# An antibody Fv against a FeoA-like protein from Flammeovirga

The target was a ferrous iron transporter FeoA-like domain-containing protein from Flammeovirga, possibly a single domain of the full protein. The binder was an antibody Fv, with residues numbered sequentially along each chain.

Target sequence: MISLDTLPIGVVGIISEFSDKVVGSRLIELGLYPGKRIQVVRKAPFNGGLYIKSDKNAFAIGLTEAKSVFTTTD

Starting heavy and light chains: VH: EVQLVESGGGLVQPDGSLRLSCAVSGYTNVSTLTINWIRQAPGKGLEWVASVLPKGFKYYNPSVKGRITISRDDSKNTFYLQMNSLRAEDTAVYYCARTNVSSGAGEFDVWGQGTLVTVSS VL: DIQLTQSPSSLSASVGDRVTITCRASQSLILFSINDLNWYQQKPGKAPKLLIYAASSLQSGVPSRFSGSGSGTDFTLTISSLQPEDFATYYCQQSRDLPYTFGQGTKVEIK

The predicted pose of the binder on its target:
Amino acid sequence: MISLDTLPIGVVGIISEFSDKVVGSRLIELGLYPGKRIQVVRKAPFNGGLYIKSDKNAFAIGLTEAKSVFTTTD
Amino acid sequence: EVQLVESGGGLVQPDGSLRLSCAVSGYTNVSTLTINWIRQAPGKGLEWVASVLPKGFKYYNPSVKGRITISRDDSKNTFYLQMNSLRAEDTAVYYCARTNVSSGAGEFDVWGQGTLVTVSS
Amino acid sequence: DIQLTQSPSSLSASVGDRVTITCRASQSLILFSINDLNWYQQKPGKAPKLLIYAASSLQSGVPSRFSGSGSGTDFTLTISSLQPEDFATYYCQQSRDLPYTFGQGTKVEIK
């Protein structure tokens, strides 16, 4: 299980849990809930955050918030 | 126009149980809604009690942990607050309120009128 | 828990006055580059009504005499010219961390 900020670009992760419950609640409301597939498309330099994709939707997420999102991979 | 209507309040004895309902109208699909319960003791401020999110994810104020269960029935456009082991400090007006999920600030943008719960001492 | 402290707890003002209410959080309310601080108005016997969300965004249908400002831990609600219908209790509220919390309220009364 690895945090979203460490998921390599192009690797599909499955959301497993959130260590920050409010980050989790906001992502769940956007359709990013445990069991959902997620992929990092780009990483901004200098701790600028992540551009992520799930299904038809794309989002920007801060690096600090991404550290609270945990994923599994095959 | 989205509307929330609470019901199920009333007088209950200590250690009793009560189920509150929040009926949603003006919406074709409530499955994307996040509903909160907020209470206000007479003459006091506001206290967040619980939230239920899409897919049935739930959060509770520690002050009510173990005694209160929030739930949803999307087929009936209705959300519930089950309260058990009621105490005098649970006496309050109970509001249901919708989180506006599009803003990113977690604000409660639509409120019901409230339902009064009185726990006799 | 994040505590929100409002100042003042009550005030008396006349119609036409500029009213300023402050809310201080025990820790920063920034999440996803947004201030998770909201303001509500409540009249006796009525449900709260959202005025301002995300510190400074005016809710639809709320008169422009209401404004919000601040960031991080220090926030202000301003009523530029108080109207008779503005005599109410005002609450700030945070959604940054669980449990969600409200300020203790500020009662605005007619002088």
């Amino acid at each position: 299980m690895i945090s979203l900020d460490t998921l390599p670009i192009g690797v599909v992760g499955i959301i497993s849990e959130f260590s920050d419950k409010v980050v989790g609640s906001r992502l769940i409301e956007l359709g990013l809930y445990p069991g959902k597939r997620i992929q990092v498309v780009r990483k901004a330099p200098f701790n600028g955050g992540l551009y992520i994709k799930s299904d038809k939707n794309a989002f920007a997420i801060g690096l600090t918030e991404a550290k609270s999102v945990f994923t599994t991979t095959d | 126009e989205v509307q929330l209507v609470e019901s199920g309040g009333g007088l209950v004895q200590p250690d009793g149980s009560l189920r509150l309902s929040c009926a949603v109208s003006g919406y074709t699909n409530v499955s994307t809604l996040t509903i909160n319960w907020i209470r206000q003791a007479p003459g006091k401020g506001l206290e967040w009690v619980a939230s239920v999110l899409p897919k049935g994810f739930k959060y509770y104020n520690p002050s009510v942990k173990g005694r209160i269960t929030i739930s949803r029935d999307d087929s009936k456009n209705t959300f519930y607050l089950q309260m058990n082991s009621l105490r005098a400090e649970d006496t309050a007006v109970y509001y249901c309120a919708r989180t506006n999920v599009s803003s990113g600030a977690g604000e409660f943008d639509v409120w019901g009128q409230g339902t009064l719960v009185t726990v006799s001492s | 828990d994040i505590q929100l402290t409002q100042s003042p707890s009550s005030l008396s003002a006349s119609v036409g006055d500029r009213v300023t209410i402050t809310c201080r959080a025990s820790q920063s309310l920034i999440l996803f580059s947004i201030n998770d601080l909201n303001w509500y108005q409540q009249k006796p016997g009525k449900a709260p009504k959202l005025l301002i969300y995300a510190a400074s965004s005016l809710q639809s249908g709320v008169p422009s005499r209401f404004s919000g400002s601040g960031s991080g831990t220090d926030f202000t609600l301003t009523i530029s010219s108080l109207q008779p219908e503005d005599f109410a209790t005002y609450y700030c509220q945070q959604s940054r961390d669980l449990p969600y919390t409200f300020g203790q309220g500020t009662k605005v009364e007619i002088k």

The site centred on a target helix running from Lys21 to Glu29, flanked by Asp20 in one loop and Tyr33 and Pro34 in another. Ile61, on a strand, and Glu65, in a second helix, completed it. Below, binder residues are labelled heavy or light, and unlabelled contact partners belong to the target. All structures and binding effects described here were computed, and none was measured.

Each variant was made from, and compared with, the working design, meaning the best one up to that point.

1. Introducing light Ser95Asn + Arg96Lys was predicted to lower binding sharply. In this part of CDR-L3, the backbone of light Ser95 had hydrogen-bonded to target Arg26, and light Arg96 had formed a salt bridge with Asp20. The variant could not be placed reliably on the target. Lysine keeps the charge but lacks arginine's reach, and asparagine may have disturbed the loop, though the two effects could not be separated.

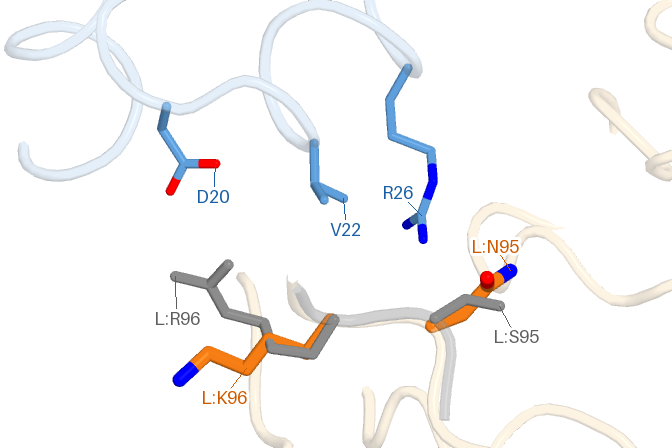
Light Ser95Asn + Arg96Lys overlaid on the earlier pose near target Asp20, Val22 and Arg26, with old side chains gray, new ones orange and target residues blue. Each close-up shows one of several predicted models, with close polar atoms joined by dashes; some don't hold up in repeat predictions, and the text doesn't count them.

2. The light Phe32His variant lost predicted affinity. Light Phe32, in CDR-L1, had packed against Val23, Arg26, Ile61 and Glu65 while its backbone hydrogen-bonded to Glu65. With histidine, no dependable pose emerged. A smaller, more polar ring probably suited this partly hydrophobic pocket less well, and the starting sequence remained the working design.

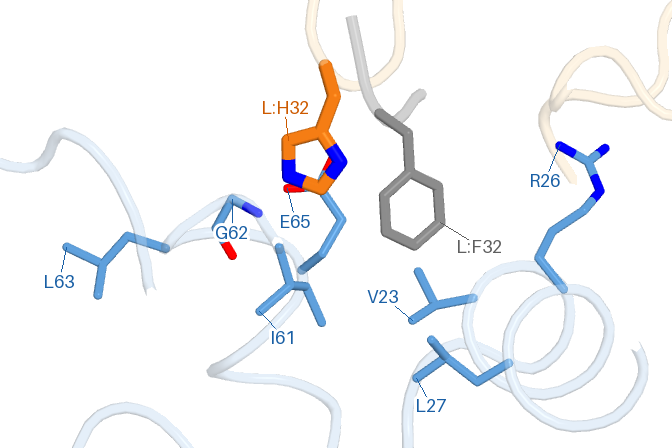
Light Phe32His overlaid on the earlier pose among target Val23, Arg26, Leu27, Ile61 and Glu65.

3. Heavy Phe57Tyr + light Leu98Phe, within the binding region, favored binding in the model. Heavy Tyr57, in CDR-H2, lay against Ile28, Tyr33 and Pro34, just as phenylalanine had. In CDR-L3, light Leu98 had reached only Lys21, whereas the new ring also covered Val22 and Ser25. Elsewhere, heavy Tyr59 lost contact with Lys21, and light Asp97 no longer sat close to the like charge of Asp20. Broader packing and relieved repulsion were both plausible contributors. This pair of swaps entered the working design.

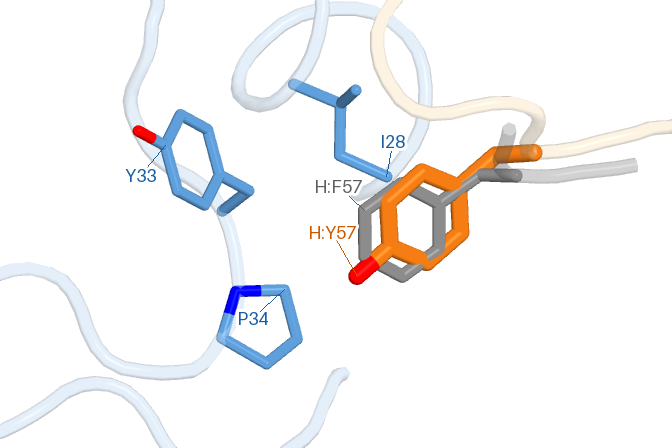
Heavy Phe57Tyr beside target Ile28, Tyr33 and Pro34.

4. Heavy Thr34Asn + Leu53Asn amounted to a large downgrade in predicted binding. Heavy Thr34, in CDR-H1, had hydrogen-bonded to Glu29, and heavy Leu53, in CDR-H2, had rested on Ser25, Ile28 and Glu29. The variant's position on the target was uncertain. An amide would be a poor substitute for leucine against Ile28, and asparagine might not reproduce the geometry of threonine's hydrogen bond. Either swap could have been responsible.

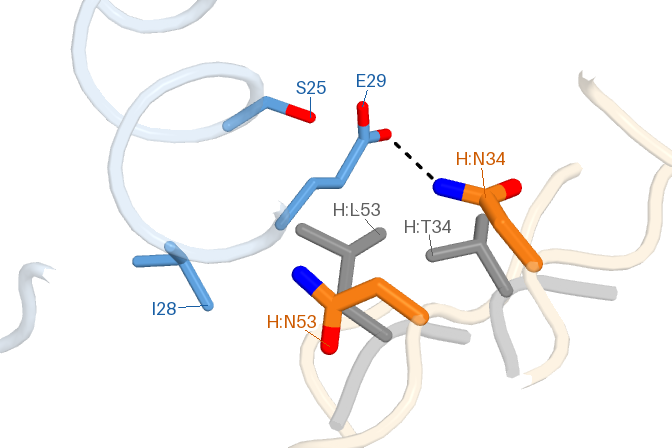
Heavy Thr34Asn + Leu53Asn near target Ser25, Ile28 and Glu29.

5. The computed verdict on light Leu31Ile + Asp97Ser was greatly improved binding. Light Leu31, in CDR-L1, had touched Val22 and Glu65, while isoleucine settled on the hydrophobic pair Val22 and Val23. Light position 97 only grazed Val22, before and after. Removing its negative charge may have helped in the general vicinity of Asp20, but these modest contact changes did not explain the size of the gain. Both swaps were carried forward.

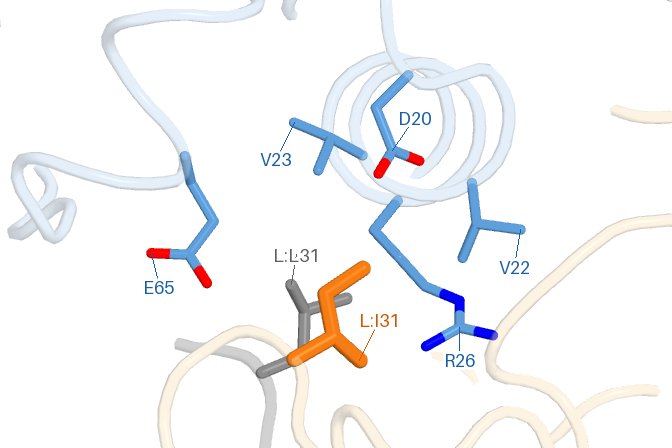
Light Leu31Ile with target Asp20, Val22, Val23, Arg26 and Glu65.

6. Introducing heavy Tyr57Asp + light Phe32Leu was expected to lower binding steeply. Heavy Tyr57 had covered Ile28, Tyr33 and Pro34, and light Phe32 had filled its pocket, where it now also touched Leu27. The variant yielded no trustworthy complex. Aspartate would bring a charge to a largely nonpolar patch, and leucine lacks the flat face of a ring, so the loss of aromatic packing at either position may have mattered.

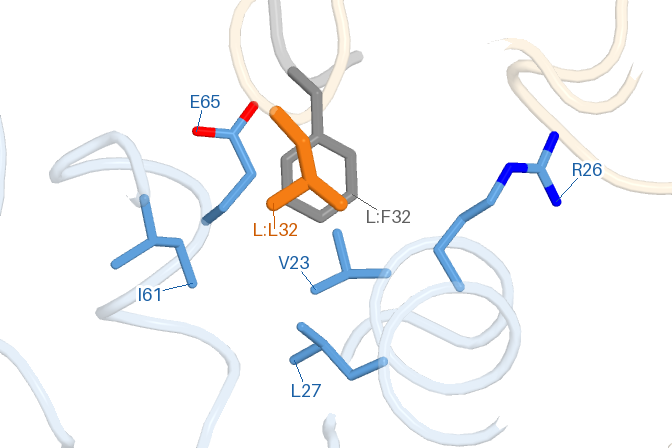
Light Phe32Leu among target Val23, Arg26, Leu27, Ile61 and Glu65.

7. The heavy Tyr57Phe variant roughly kept its predicted affinity. Either ring packed on Ile28, Tyr33 and Pro34, so the hydroxyl appeared dispensable. This reversal also suggested that light Leu98Phe had supplied the gain in variant 3, although the surrounding sequence had since changed. The working design retained tyrosine.

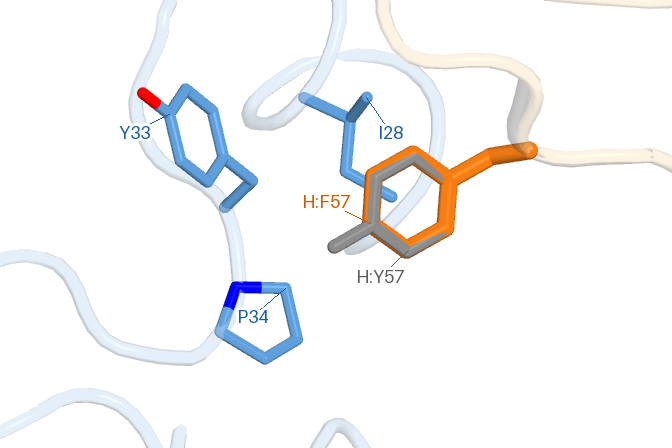
Heavy Tyr57Phe beside target Ile28, Tyr33 and Pro34.

8. Light Ser95Leu + Arg96Ile strongly disfavored modelled binding. The original residues had supplied the backbone hydrogen bond to Arg26 and the salt bridge to Asp20, and without them no convincing pose was found. Isoleucine cannot pair with a carboxylate, and leucine may have crowded the loop. As in variant 1, the positions changed together, but neither polar nor hydrophobic replacements had served.

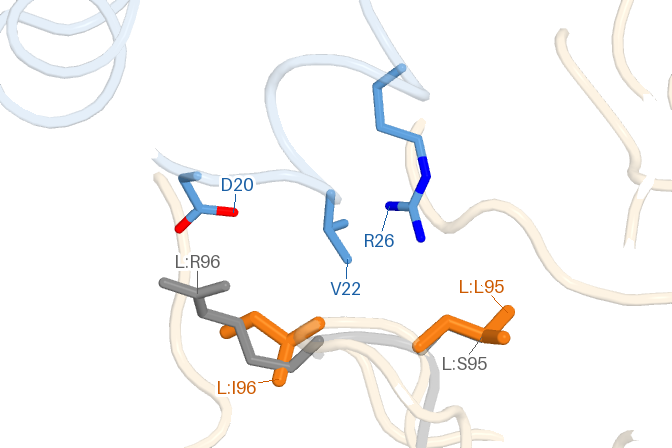
Light Ser95Leu + Arg96Ile overlaid on the earlier pose near target Asp20, Val22 and Arg26.

9. Heavy Leu53Phe + light Arg96Pro was a severe downgrade to predicted binding. Heavy Leu53 had fitted against Ser25, Ile28 and Glu29, and light Arg96 had paired with Asp20. The variant's new contacts could not be established. Proline removes the positive charge and constrains the backbone, which might alone have accounted for the loss. Whether phenylalanine was also too bulky against the helix remained open.

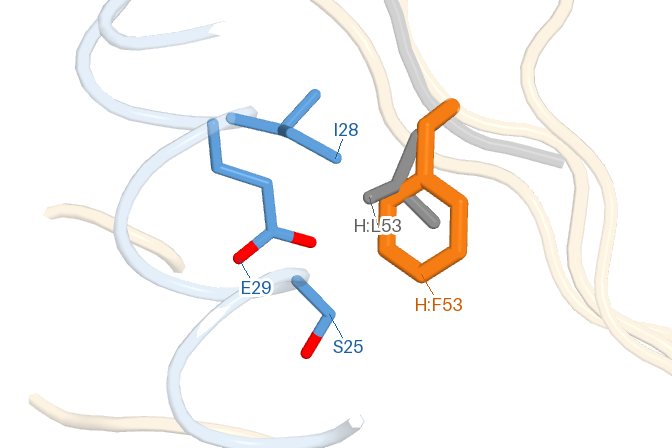
Heavy Leu53Phe overlaid on the earlier pose near target Ser25, Ile28 and Glu29.

10. The verdict on light Ile31Leu was reduced binding in the prediction. Leucine kept isoleucine's contacts with Val22 and Val23 and added Glu65, but elsewhere light Tyr100 lost a hydrogen bond to Arg26. Touching more of the target was therefore no advantage in itself. The reversal credited isoleucine with some of the gain in variant 5, perhaps because its branching better suited the surrounding interface at this stage. Isoleucine stayed.

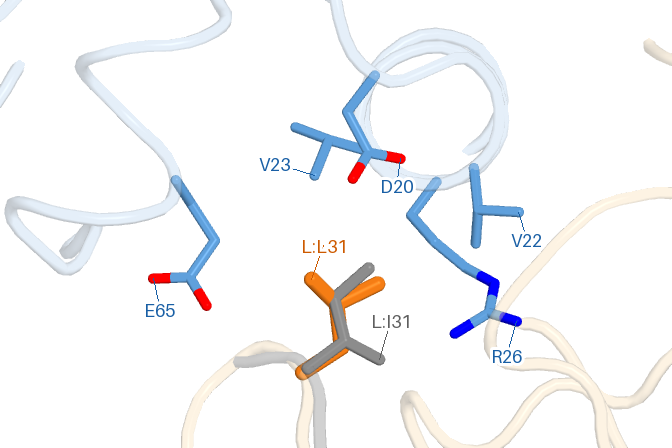
Light Ile31Leu with target Asp20, Val22, Val23, Arg26 and Glu65.

11. Introducing heavy Leu53Ala + Thr99Ile was predicted to lower binding greatly. Where leucine had packed on Ser25, Ile28 and Glu29, alanine scarcely reached Ile28 and Glu29. Heavy position 99, in CDR-H3, merely brushed Glu29 with either side chain, and heavy Tyr57 lost its contact with Tyr33. A gap left by the shortened side chain was the likeliest explanation, though an indirect effect of heavy Ile99 could not be excluded.

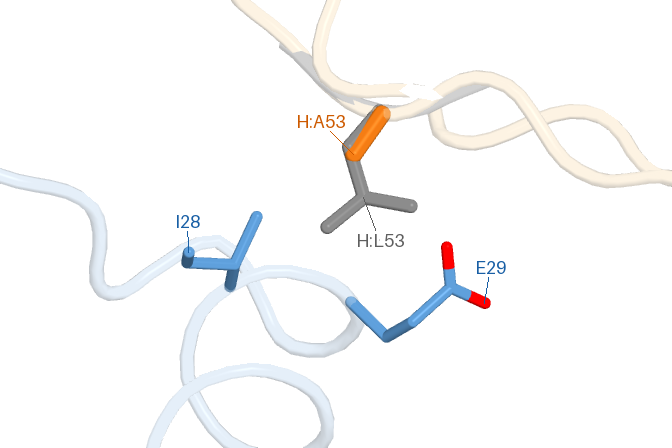
Heavy Leu53Ala near target Ile28 and Glu29, with the old binder overlaid on the new pose.

12. The heavy Leu53His + Tyr59Lys variant lost much of its computed affinity. Both CDR-H2 residues had leaned on the target helix, heavy Leu53 on Ser25, Ile28 and Glu29 and heavy Tyr59 on Ser25. No reliable binding arrangement remained. Histidine may have been too polar for Ile28, and lysine would have put a positive charge in the neighbourhood of Lys21. Every replacement of heavy Leu53 had fared poorly, but always alongside another swap.

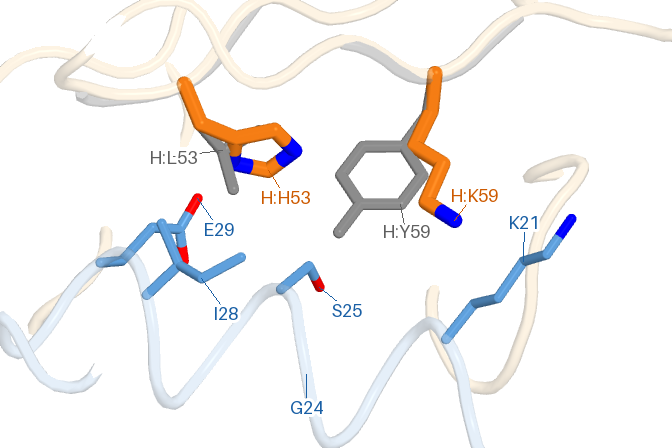
Heavy Leu53His + Tyr59Lys overlaid on the earlier pose near target Lys21, Ser25, Ile28 and Glu29.

13. Light Asp36Asn, in CDR-L1, favored predicted binding. The aspartate's salt bridge with Arg26 gave way to a hydrogen bond from asparagine to the same residue. Light Ile31 gained contact with Glu65, while light Tyr100 lost its hydrogen bond to Arg26, so that bond was evidently not essential. A neutral amide may have been cheaper to strip of water than a carboxylate while still engaging the arginine. The swap joined the working design.

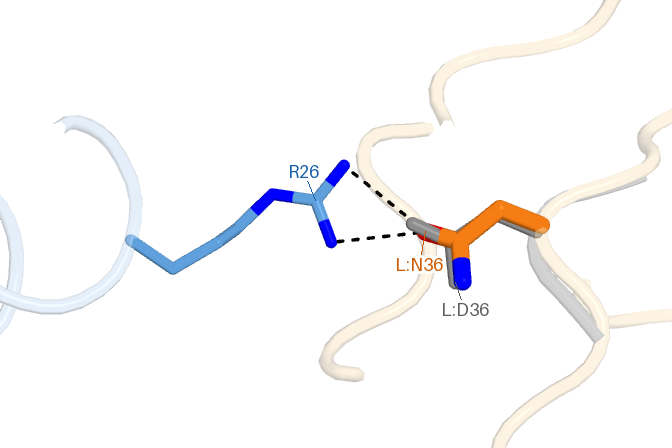
Light Asp36Asn beside target Arg26.

14. Heavy Tyr57Lys counted as a downgrade to modelled binding. Lysine still packed on Ile28 but gave up the ring's contacts with Tyr33 and Pro34. Aromatic faces sit well against tyrosine and proline, and a slender, flexible chain apparently could not cover the same surface. Because this swap came alone, it gave direct support for a ring here.

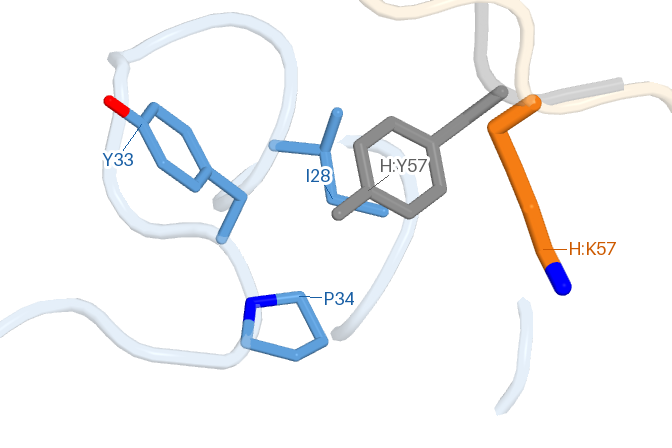
Heavy Tyr57Lys beside target Ile28, Tyr33 and Pro34.

15. The predicted verdict on heavy Tyr57Gly + Gly104Pro was greatly reduced binding. Heavy Tyr57 had covered the patch of Ile28, Tyr33 and Pro34, and heavy Gly104, in CDR-H3, had made a backbone hydrogen bond to Arg26. The model could not settle on a pose for the variant. Glycine left no side chain for the patch, and proline may have forbidden the loop shape that presented the backbone to Arg26. Their separate costs were unknown.

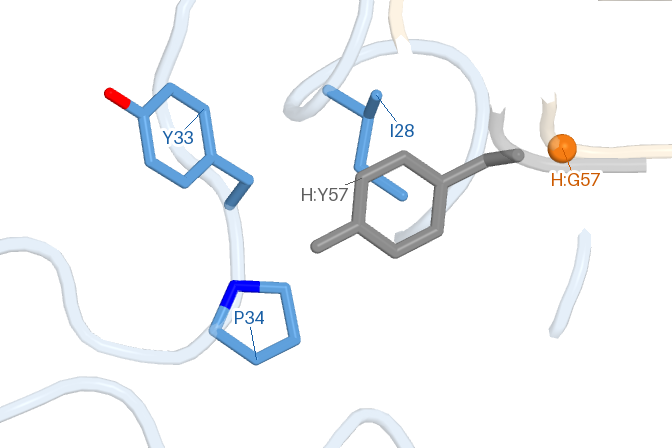
Heavy Tyr57Gly beside target Ile28, Tyr33 and Pro34.

16. Introducing heavy Tyr57Phe, this time with light Asn36 present, was predicted to leave binding essentially intact. The ring again met Ile28, Tyr33 and Pro34. Light Ile31 lost its contacts with Val23 and Glu65 at no evident cost. As in variant 7, the ring seemed to matter and the hydroxyl did not, and the working design was left as it was.

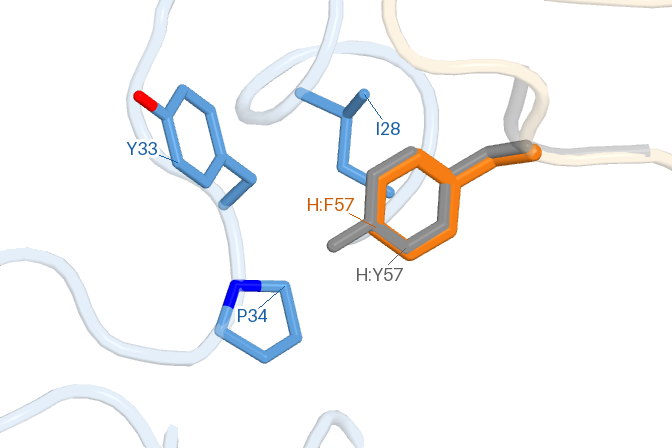
Heavy Tyr57Phe with target Ile28, Tyr33 and Pro34.

17. The light Ile31Leu variant, also made with light Asn36 present, kept about the same predicted affinity. Isoleucine had touched Val23 and Glu65, and leucine added Val22, while light Phe32 lost contact with Leu27. The same swap had been unfavorable in variant 10, so isoleucine's advantage seemed to depend on context. Possibly it had rested on the bond from light Tyr100 to Arg26, which was already gone. Isoleucine was retained.

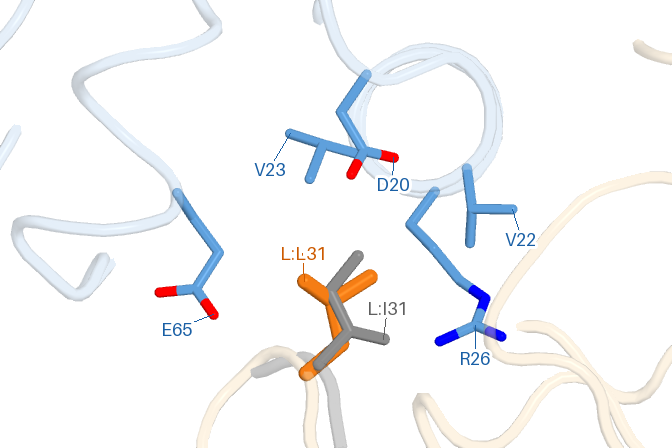
Light Ile31Leu near target Asp20, Val22, Val23, Arg26 and Glu65.

The best design overall was variant 13, which carried heavy Phe57Tyr and light Leu31Ile + Asp36Asn + Asp97Ser + Leu98Phe. It was predicted to bind far better than the starting Fv, and its interface was modelled with confidence.

Final heavy and light chains: VH: EVQLVESGGGLVQPDGSLRLSCAVSGYTNVSTLTINWIRQAPGKGLEWVASVLPKGYKYYNPSVKGRITISRDDSKNTFYLQMNSLRAEDTAVYYCARTNVSSGAGEFDVWGQGTLVTVSS VL: DIQLTQSPSSLSASVGDRVTITCRASQSLIIFSINNLNWYQQKPGKAPKLLIYAASSLQSGVPSRFSGSGSGTDFTLTISSLQPEDFATYYCQQSRSFPYTFGQGTKVEIK

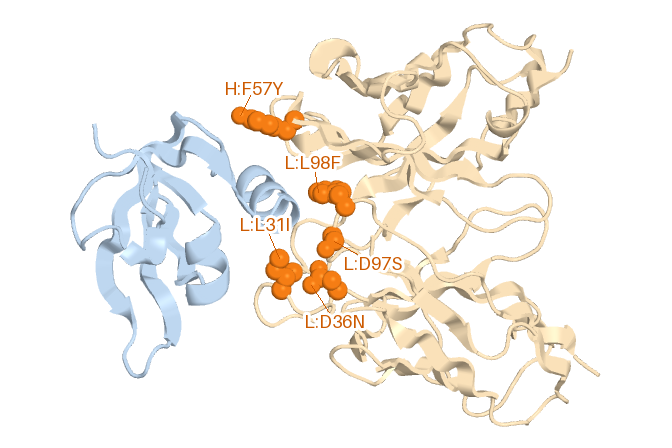
The whole final complex, with the target pale blue, the binder pale orange and side chains that differ from the start shown as orange spheres.

The predictions favored a binder that surrounded the target helix with rings and aliphatic side chains. They preferred phenylalanine at light 32 for the pocket of Val23, Arg26, Leu27, Ile61 and Glu65, and either phenylalanine or tyrosine at heavy 57 for Ile28, Tyr33 and Pro34. Phenylalanine at light 98 appeared to suit Lys21, Val22 and Ser25. Isoleucine at light 31 matched or bettered leucine beside Val23, and leucine at heavy 53 seemed well fitted to Ile28.

Among the polar contacts, Arg26 was best served by neutral asparagine at light 36, together with the backbones of light Ser95 and heavy Gly104. The favored designs also kept light Arg96 against Asp20 and heavy Thr34 against Glu29, and took serine in place of aspartate at light 97. Apart from light 36, the evidence for these positions came only from paired swaps.

The predictions argued against trading the rings at light 32 and heavy 57 for smaller, more polar or charged side chains. Less conclusively, they disfavored replacing heavy Leu53, disturbing light Ser95 and Arg96, or placing proline in the loops that gripped Asp20 and Arg26.